Mutating a minibinder against an XRE-family transcriptional regulator

The target is a transcriptional regulator from Flavobacteriales with an XRE-family helix-turn-helix domain, a fold commonly used to bind DNA. Its site combines a largely hydrophobic helical surface with an exposed strand. All structures and binding effects here were computed, and none was measured.

Target sequence: MTLGEKLRQARINKNYSQEYMAEVLEISQKTYSNFENDKTSPNFSQIEKISTTLEVSILDFLTDNKPSFNYSISGGNNNNGYVVNQIPEKLIEQYELRIKKLEEENKYLKSVLDRMIK

Starting design, a 92-residue minibinder: GSPPKIKASFSGFPSPELLFEYMFQLVRKKIKDEEEKKELDKVFEIAMEELEKGGGSFEIPESNFTELEKKKLEELLKEIKEFLKKNGLLNN

Backbone model:
Amino acid sequence: MTLGEKLRQARINKNYSQEYMAEVLEISQKTYSNFENDKTSPNFSQIEKISTTLEVSILDFLTDNKPSFNYSISGGNNNNGYVVNQIPEKLIEQYELRIKKLEEENKYLKSVLDRMIK
Amino acid sequence: GSPPKIKASFSGFPSPELLFEYMFQLVRKKIKDEEEKKELDKVFEIAMEELEKGGGSFEIPESNFTELEKKKLEELLKEIKEFLKKNGLLNN
Repeated sequence: MTLGEKLRQARINKNYSQEYMAEVLEISQKTYSNFENDKTSPNFSQIEKISTTLEVSILDFLTDNKPSFNYSISGGNNNNGYVVNQIPEKLIEQYELRIKKLEEENKYLKSVLDRMIK
Repeated sequence: GSPPKIKASFSGFPSPELLFEYMFQLVRKKIKDEEEKKELDKVFEIAMEELEKGGGSFEIPESNFTELEKKKLEELLKEIKEFLKKNGLLNN
């Protein structure tokens, strides 16, 4: 699915109009419609706000089934001379879920702290 | 042969540019040192501009970067690949 198709599906699932989404983003309905039709792309600030408004993870908009990402740097080996013992995939997955959860809690706590100080 | 280059390619993503920026933000928020953030910011801006021109890929001569900048870009690209693998988003 394209980014525009994902946006449209998420909006329809929330029963929101394009006009409502345009109001939230402070843009014209035509500009928002262009996002959904893949004529233009939202910038990062706009996609964050869309994600929050539609209650859909930004990763759901930014990824699809079976994408491919490859990179290379002269010198061949992407490990840069680090010898890292392979950690079981399940342990890495658990750690990264914990990191993600802690990062979300940290963001929330920082927002609470900012409101108390300011 | 050819001059050494840093290459990256995003295929099958709805928006390679937004994904690259999302990953940049995740890496950036882990950095406490402001000078290190500024160096990452510079590398990201250069790479993002080339990614937009390439429509989901870039090839940048290594000579365009200092050794520190090259290391920062390499770390960012490595983090992207590891993050996507971890979340089951790559089919290696």

In the starting model, the binder's first strand paired with the target's strand through backbone hydrogen bonds to S68, N70 and S72. The binder's first helix lay against target F44, I47, I58, L59 and L62, while its third helix covered target F69 and Y71. Each trial mutated the best design so far and was compared with it.

Trial 1 checked K5Y and K81D in silico, and the pair looked like a wash. In the binder's first strand, K5 had only grazed the target, whereas Y5 made a backbone hydrogen bond with target S74, a bond that needs no particular side chain. In the third helix, D81 rested on target F69 and Y71 as the lysine had, despite its opposite charge. Neither mutation was kept.

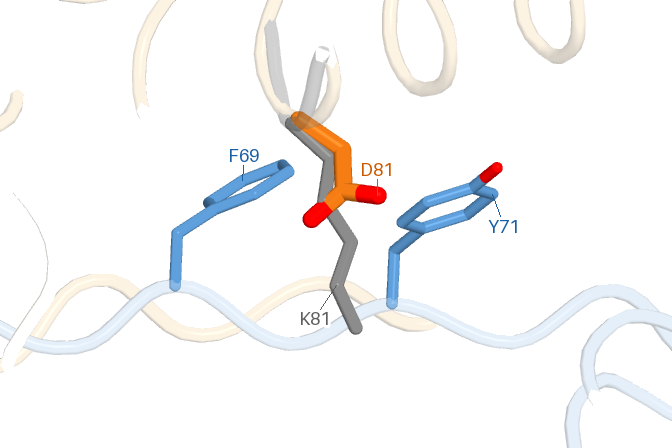
K81D beside target F69 and Y71, with the old side chain gray, the new one orange and target residues blue. Throughout, dashed lines are the polar contacts of just the one model drawn; the description keeps to bonds found in a majority of the models.

Trial 2 introduced F13H and K29Y, and the complex was predicted to form less readily. Binder F13, in the loop after the first strand, had nestled against target T63, P67, S68 and F69, while K29 in the first helix had no stable contact. The variant could not be placed confidently on the target. A more polar ring at position 13 may have been the cause, but the mutations were not separated. Both were dropped.

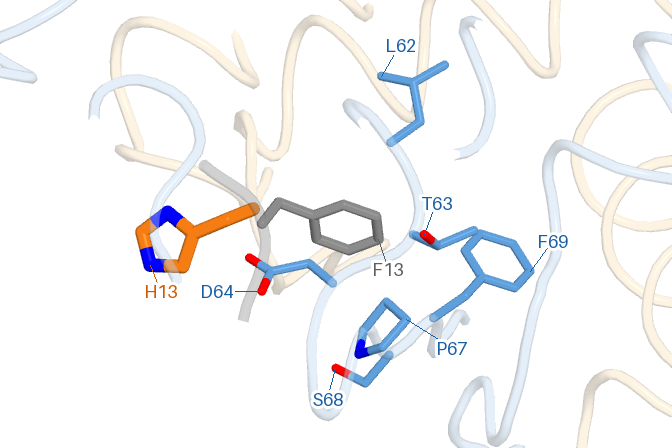
F13H with target L62, T63, D64, P67, S68 and F69.

In trial 3, F10M was a predicted loss for binding and was discarded. Binder F10 had pressed against target F69 from within the paired strand, and the methionine variant had no reliable pose. Methionine is hydrophobic but flexible, so the result suggests that a rigid aromatic ring matters here.

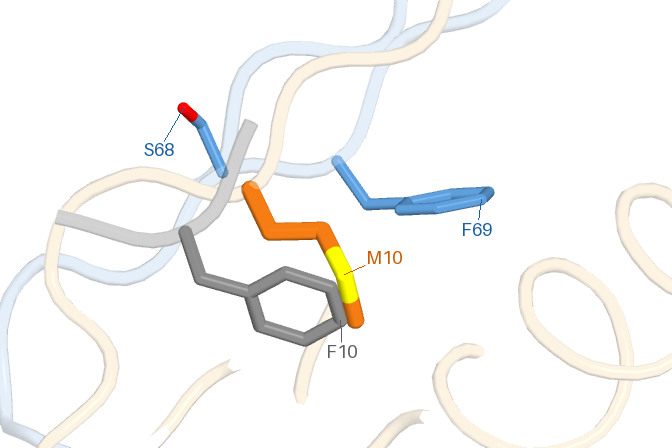
F10M with target S68 and F69.

In trial 4, L18V seemed to leave predicted affinity intact. From the binder's first helix, L18 had reached target F44, I47 and L62. The shorter valine kept L62 but traded the others for L3. Elsewhere, binder E21 left target F44, while P14, S15 and N87 picked up target T2, L3 and L59, respectively. These changes may have balanced out, and the leucine stayed.

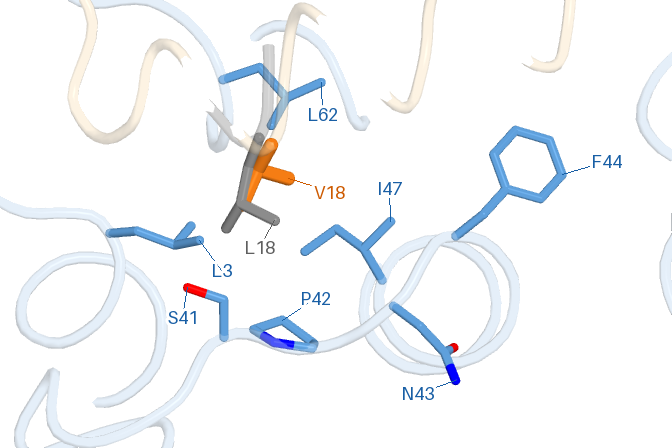
L18V with target L3, F44, I47 and L62 among the surrounding residues.

In trial 5, the computed binding call for L19F was a large gain. This first-helix leucine had touched only target L62, but the phenylalanine spanned L59, L62 and T63. Binder G12 also gained a backbone hydrogen bond with target D64, although binder F13 lost target F69 and binder L89 lost T63. The broad ring probably covered hydrophobic surface that leucine had left open. This became the best design so far.

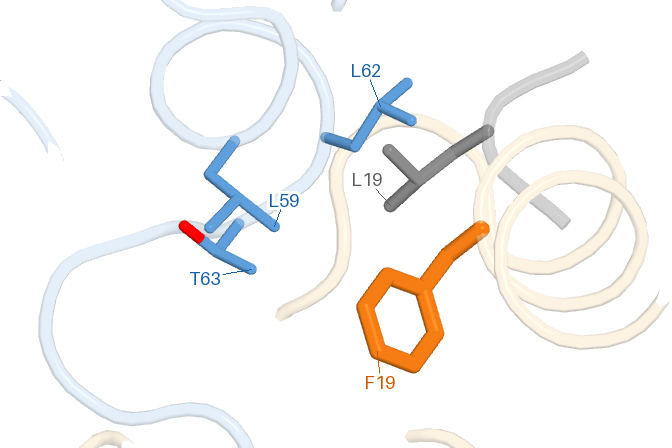
L19F with target L59, L62 and T63.

The A8S variant of trial 6 was predicted to be just as able to bind. Binder A8, in the first strand, had barely met the target, and serine added a hydrogen bond to the backbone of target N70. A hydroxyl must give up water to make such a bond, which may explain the lack of benefit. The mutation was not retained.

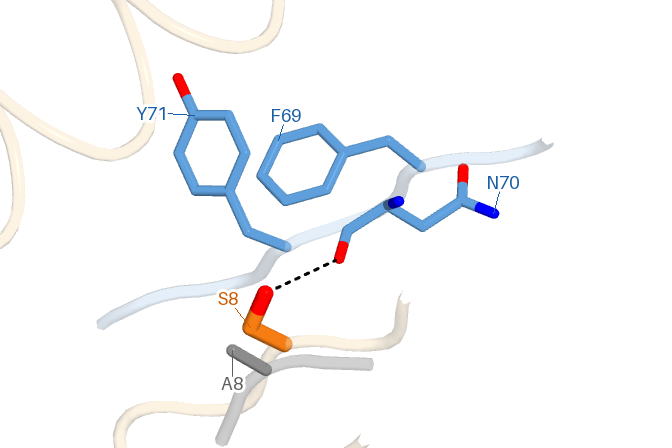
A8S with target F69, N70 and Y71.

Trial 7 tested Q25I in silico, and it appeared to make no real difference. Glutamine and isoleucine both leaned on target F44 from the binder's first helix, and binder L89 regained target T63. A more hydrophobic side chain apparently added little at this spot, so Q25 remained.

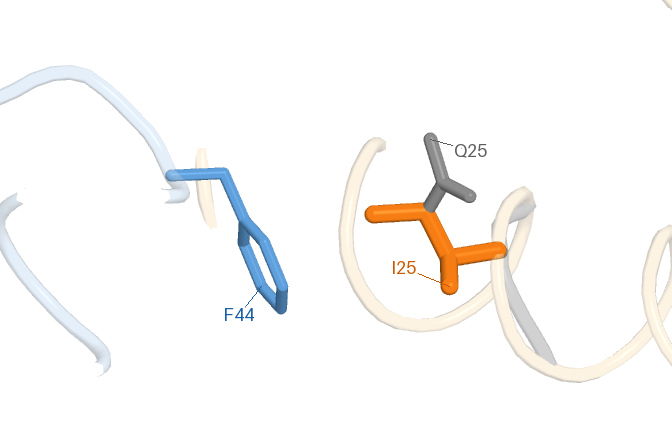
Q25I beside target F44.

With K78R and N87Y in trial 8, the complex was expected to form more readily. Both lie in the binder's third helix. R78 only brushed target Y71, as the lysine had. N87 had scarcely reached target E89, whereas Y87 lay against L59 and E89, hydrogen-bonded to E89 and made a backbone hydrogen bond with target N85. Binder K81 lost target F69. Tyrosine offers both a ring and a hydroxyl, but the gain could be assigned only to the pair. Both were carried forward.

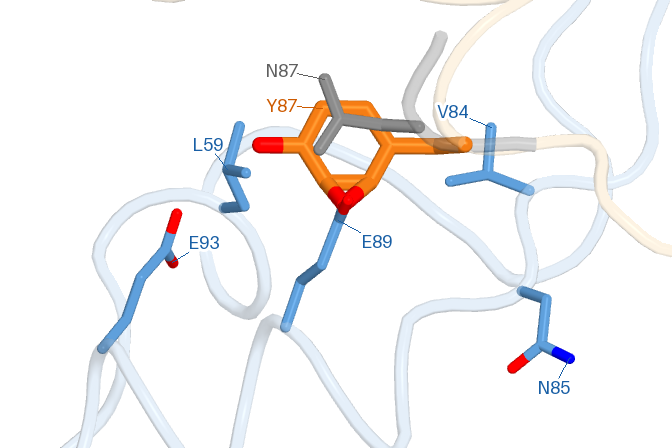
N87Y with target L59, V84, N85, E89 and E93.

In trial 9, Y87L was computed to be binding-neutral. The pose shifted, and the leucine held no lasting contact with the target. Since all of the tyrosine's contacts vanished without a clear cost, they were probably less important than they looked. Y87 was left in place.

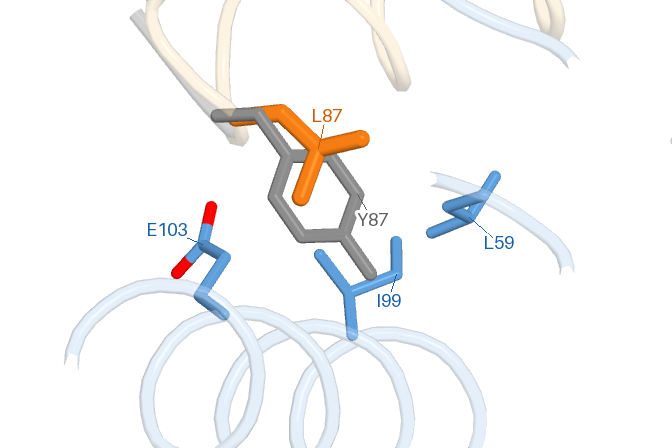
Y87L with target L59, I99 and E103.

In trial 10, L77V seemed to diminish modelled affinity. Valine still touched target F69 and Y71 from the third helix, but the pose moved. Binder I6 slid from target I73 to Y71 and binder E62 lost target S74, while binder K5 bonded to S74 and K81 regained F69. Valine is shorter and less suited to helices than leucine, so it may have supported the target's strand less well. It was rejected.

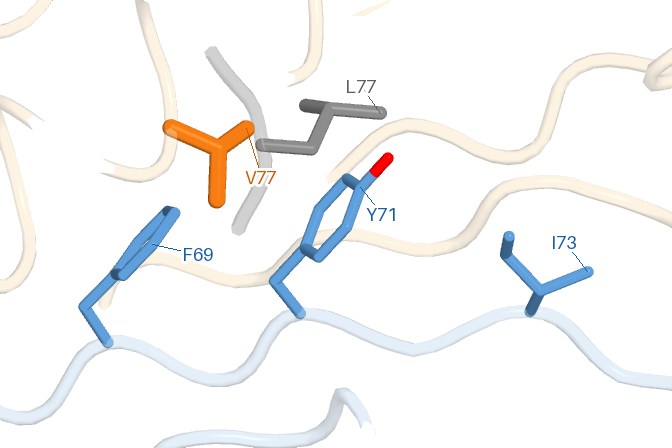
L77V with target F69, Y71 and I73.

In trial 11, the predicted binding call for K7S with E62Y was no change. In the first strand, S7 preserved the backbone bond to target S72 and added a side-chain hydrogen bond to it. In a binder loop, Y62 rested on target I73, replacing the glutamate's packing and hydrogen bond with S74. Binder K5 bonded to S74 instead, perhaps compensating. Neither mutation went forward.

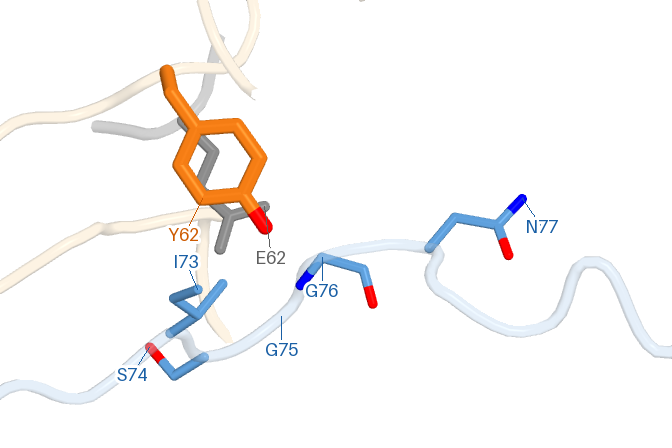
E62Y with target I73, S74, G75, G76 and N77.

Trial 12 made L84W, which was predicted to leave the binder less able to bind. This third-helix leucine had sat against target F69. Tryptophan instead met target T63 and P67 and hydrogen-bonded to the P67 backbone. Binder F13 moved from T63 to target S68, and binder K81 gained contact with F69. The bulky indole may have crowded the neighboring loop, and L84 was kept.

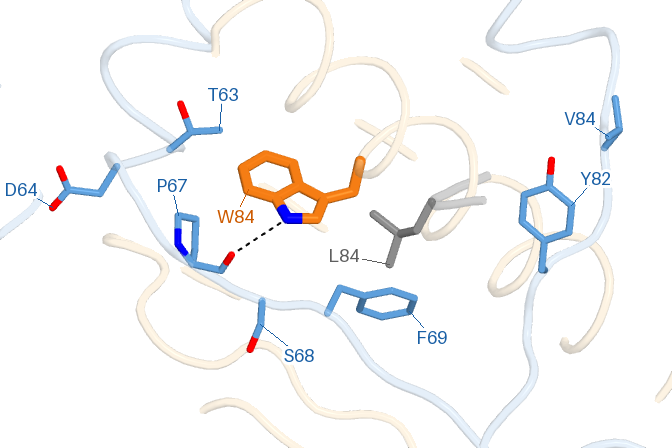
L84W with nearby target residues, including T63, P67 and F69.

Trial 13 checked F19I and Y87L in silico, and the result looked like a major downgrade. Binder F19 had been covering target L62 and T63, but isoleucine reached only L62. Binder L87 kept target L59 and lost the tyrosine's hydrogen bonds. Because Y87L alone had been neutral, F19I was the likely cause, consistent with a need for a broad ring at position 19. Both were discarded.

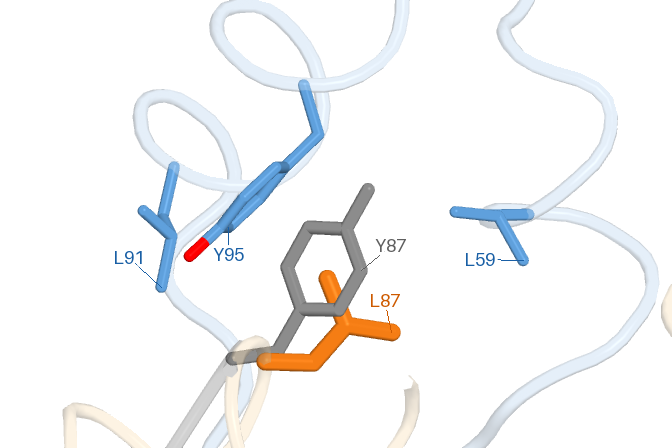
Y87L with target L59, L91 and Y95.

With Y87M in trial 14, the complex was expected to form about as readily. The pose shifted and methionine only skimmed target L59, giving up the tyrosine's packing and hydrogen bonds. Binder K81 gained hydrogen bonds to target N70 and the F69 backbone. Position 87 again appeared tolerant, and the tyrosine stayed.

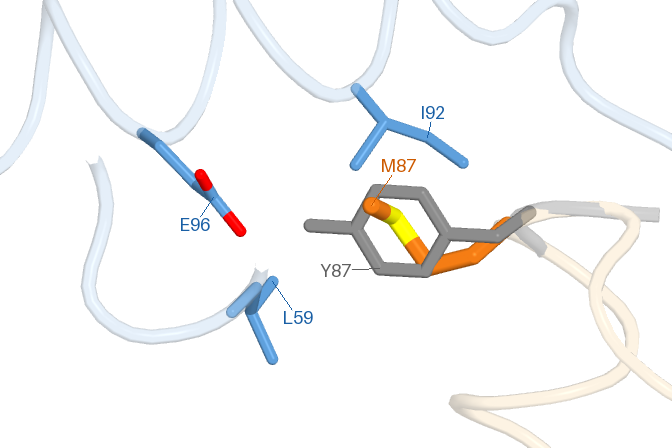
Y87M with target L59, I92 and E96.

In trial 15, I6R with F13Q was a large predicted loss for binding. Binder I6 had packed against target I73, and F13 against target T63 and P67. With polar residues at both positions, no trustworthy pose emerged. Lost hydrophobic packing is a plausible reason, although either mutation could have been responsible. Neither was adopted.

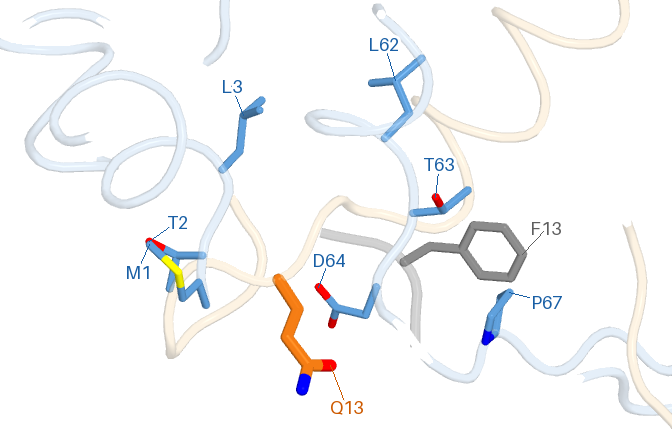
F13Q laid onto the earlier design's pose, near target L3, L62, T63, D64 and P67.

In trial 16, K86L seemed to enhance predicted affinity. The lysine, near the end of the binder's third helix, had no steady partner, whereas leucine packed against L91 in a target helix. This leucine pairing probably extended the hydrophobic interface, and the variant became the best design so far.

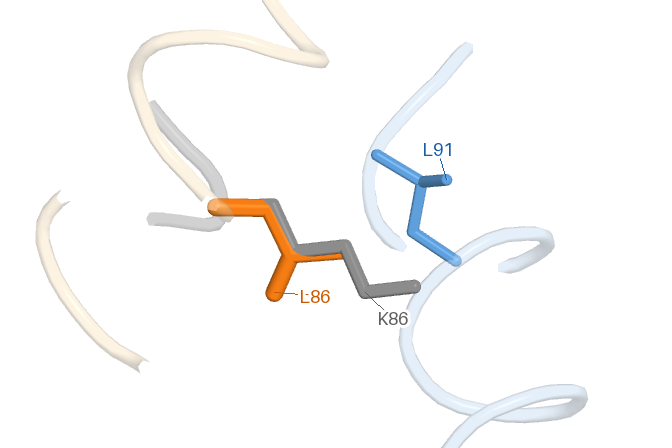
K86L beside target L91.

In trial 17, the computed binding call for P14Y was a large loss. The binder's loop proline had fitted against target L3, K6, L62 and T63. Tyrosine kept those contacts, added target M1, T2, F61 and D64, and made a backbone hydrogen bond with L62. The contacts therefore did not explain the outcome, though proline may have held the loop in a useful shape. P14 was retained.

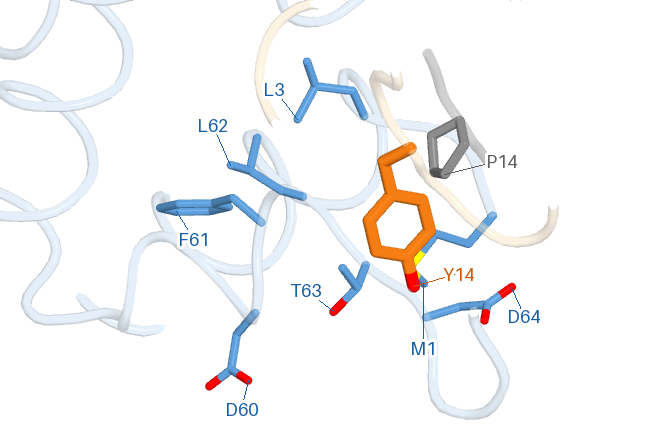
P14Y with target M1, L3, D60, F61, L62, T63 and D64.

The G88N variant of trial 18 was predicted to be better able to bind. Glycine had made no consistent contact from the end of the third helix, while asparagine hydrogen-bonded to the backbone of target P67. The pose shifted, bringing binder Y87 onto target T63 and P67. The amide may have helped anchor this end of the helix, and the mutation was kept.

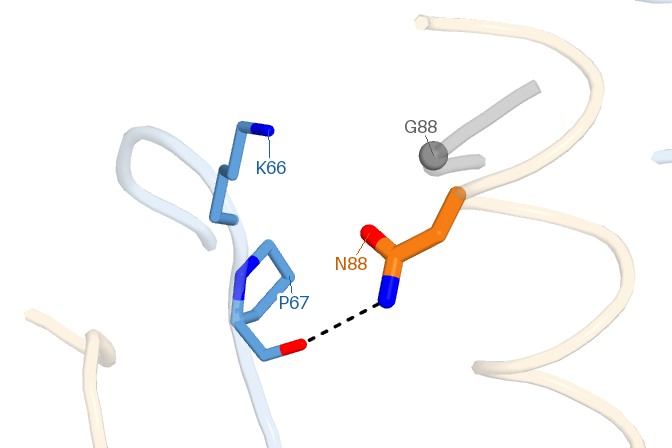
G88N with target K66 and P67.

That variant was the best overall, carrying L19F, K78R, K86L, N87Y and G88N. It was predicted to bind far better than the starting design, with a confidently modelled interface.

Final design: GSPPKIKASFSGFPSPELFFEYMFQLVRKKIKDEEEKKELDKVFEIAMEELEKGGGSFEIPESNFTELEKKKLEELLREIKEFLKLYNLLNN

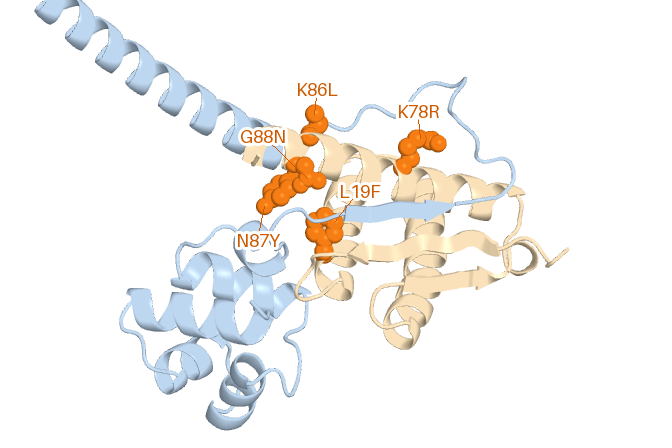
The final complex, with the target pale blue, the binder pale orange and side chains that differ from the start as orange spheres.

For this target, the predictions favor a binder strand paired with target S68, N70 and S72, flanked by well-fitted hydrophobic side chains. The clearest preference is for phenylalanine at binder position 19, over target L59, L62 and T63. Around target F69, they favor phenylalanine at binder position 10 and leucines at 77 and 84. Proline suits binder position 14, leucine at 86 reaches target L91, and asparagine at 88 bonds to the target backbone at P67. Hydrophobic residues at binder positions 6 and 13 also look worth keeping, although they were changed only in paired mutations.

Binder positions 8, 18, 25 and 87 tolerated the alternatives tried. The predictions argue against smaller aliphatic side chains at 19 and 77, methionine at 10, and bulky aromatics at 14 and 84, even when those aromatics add contacts.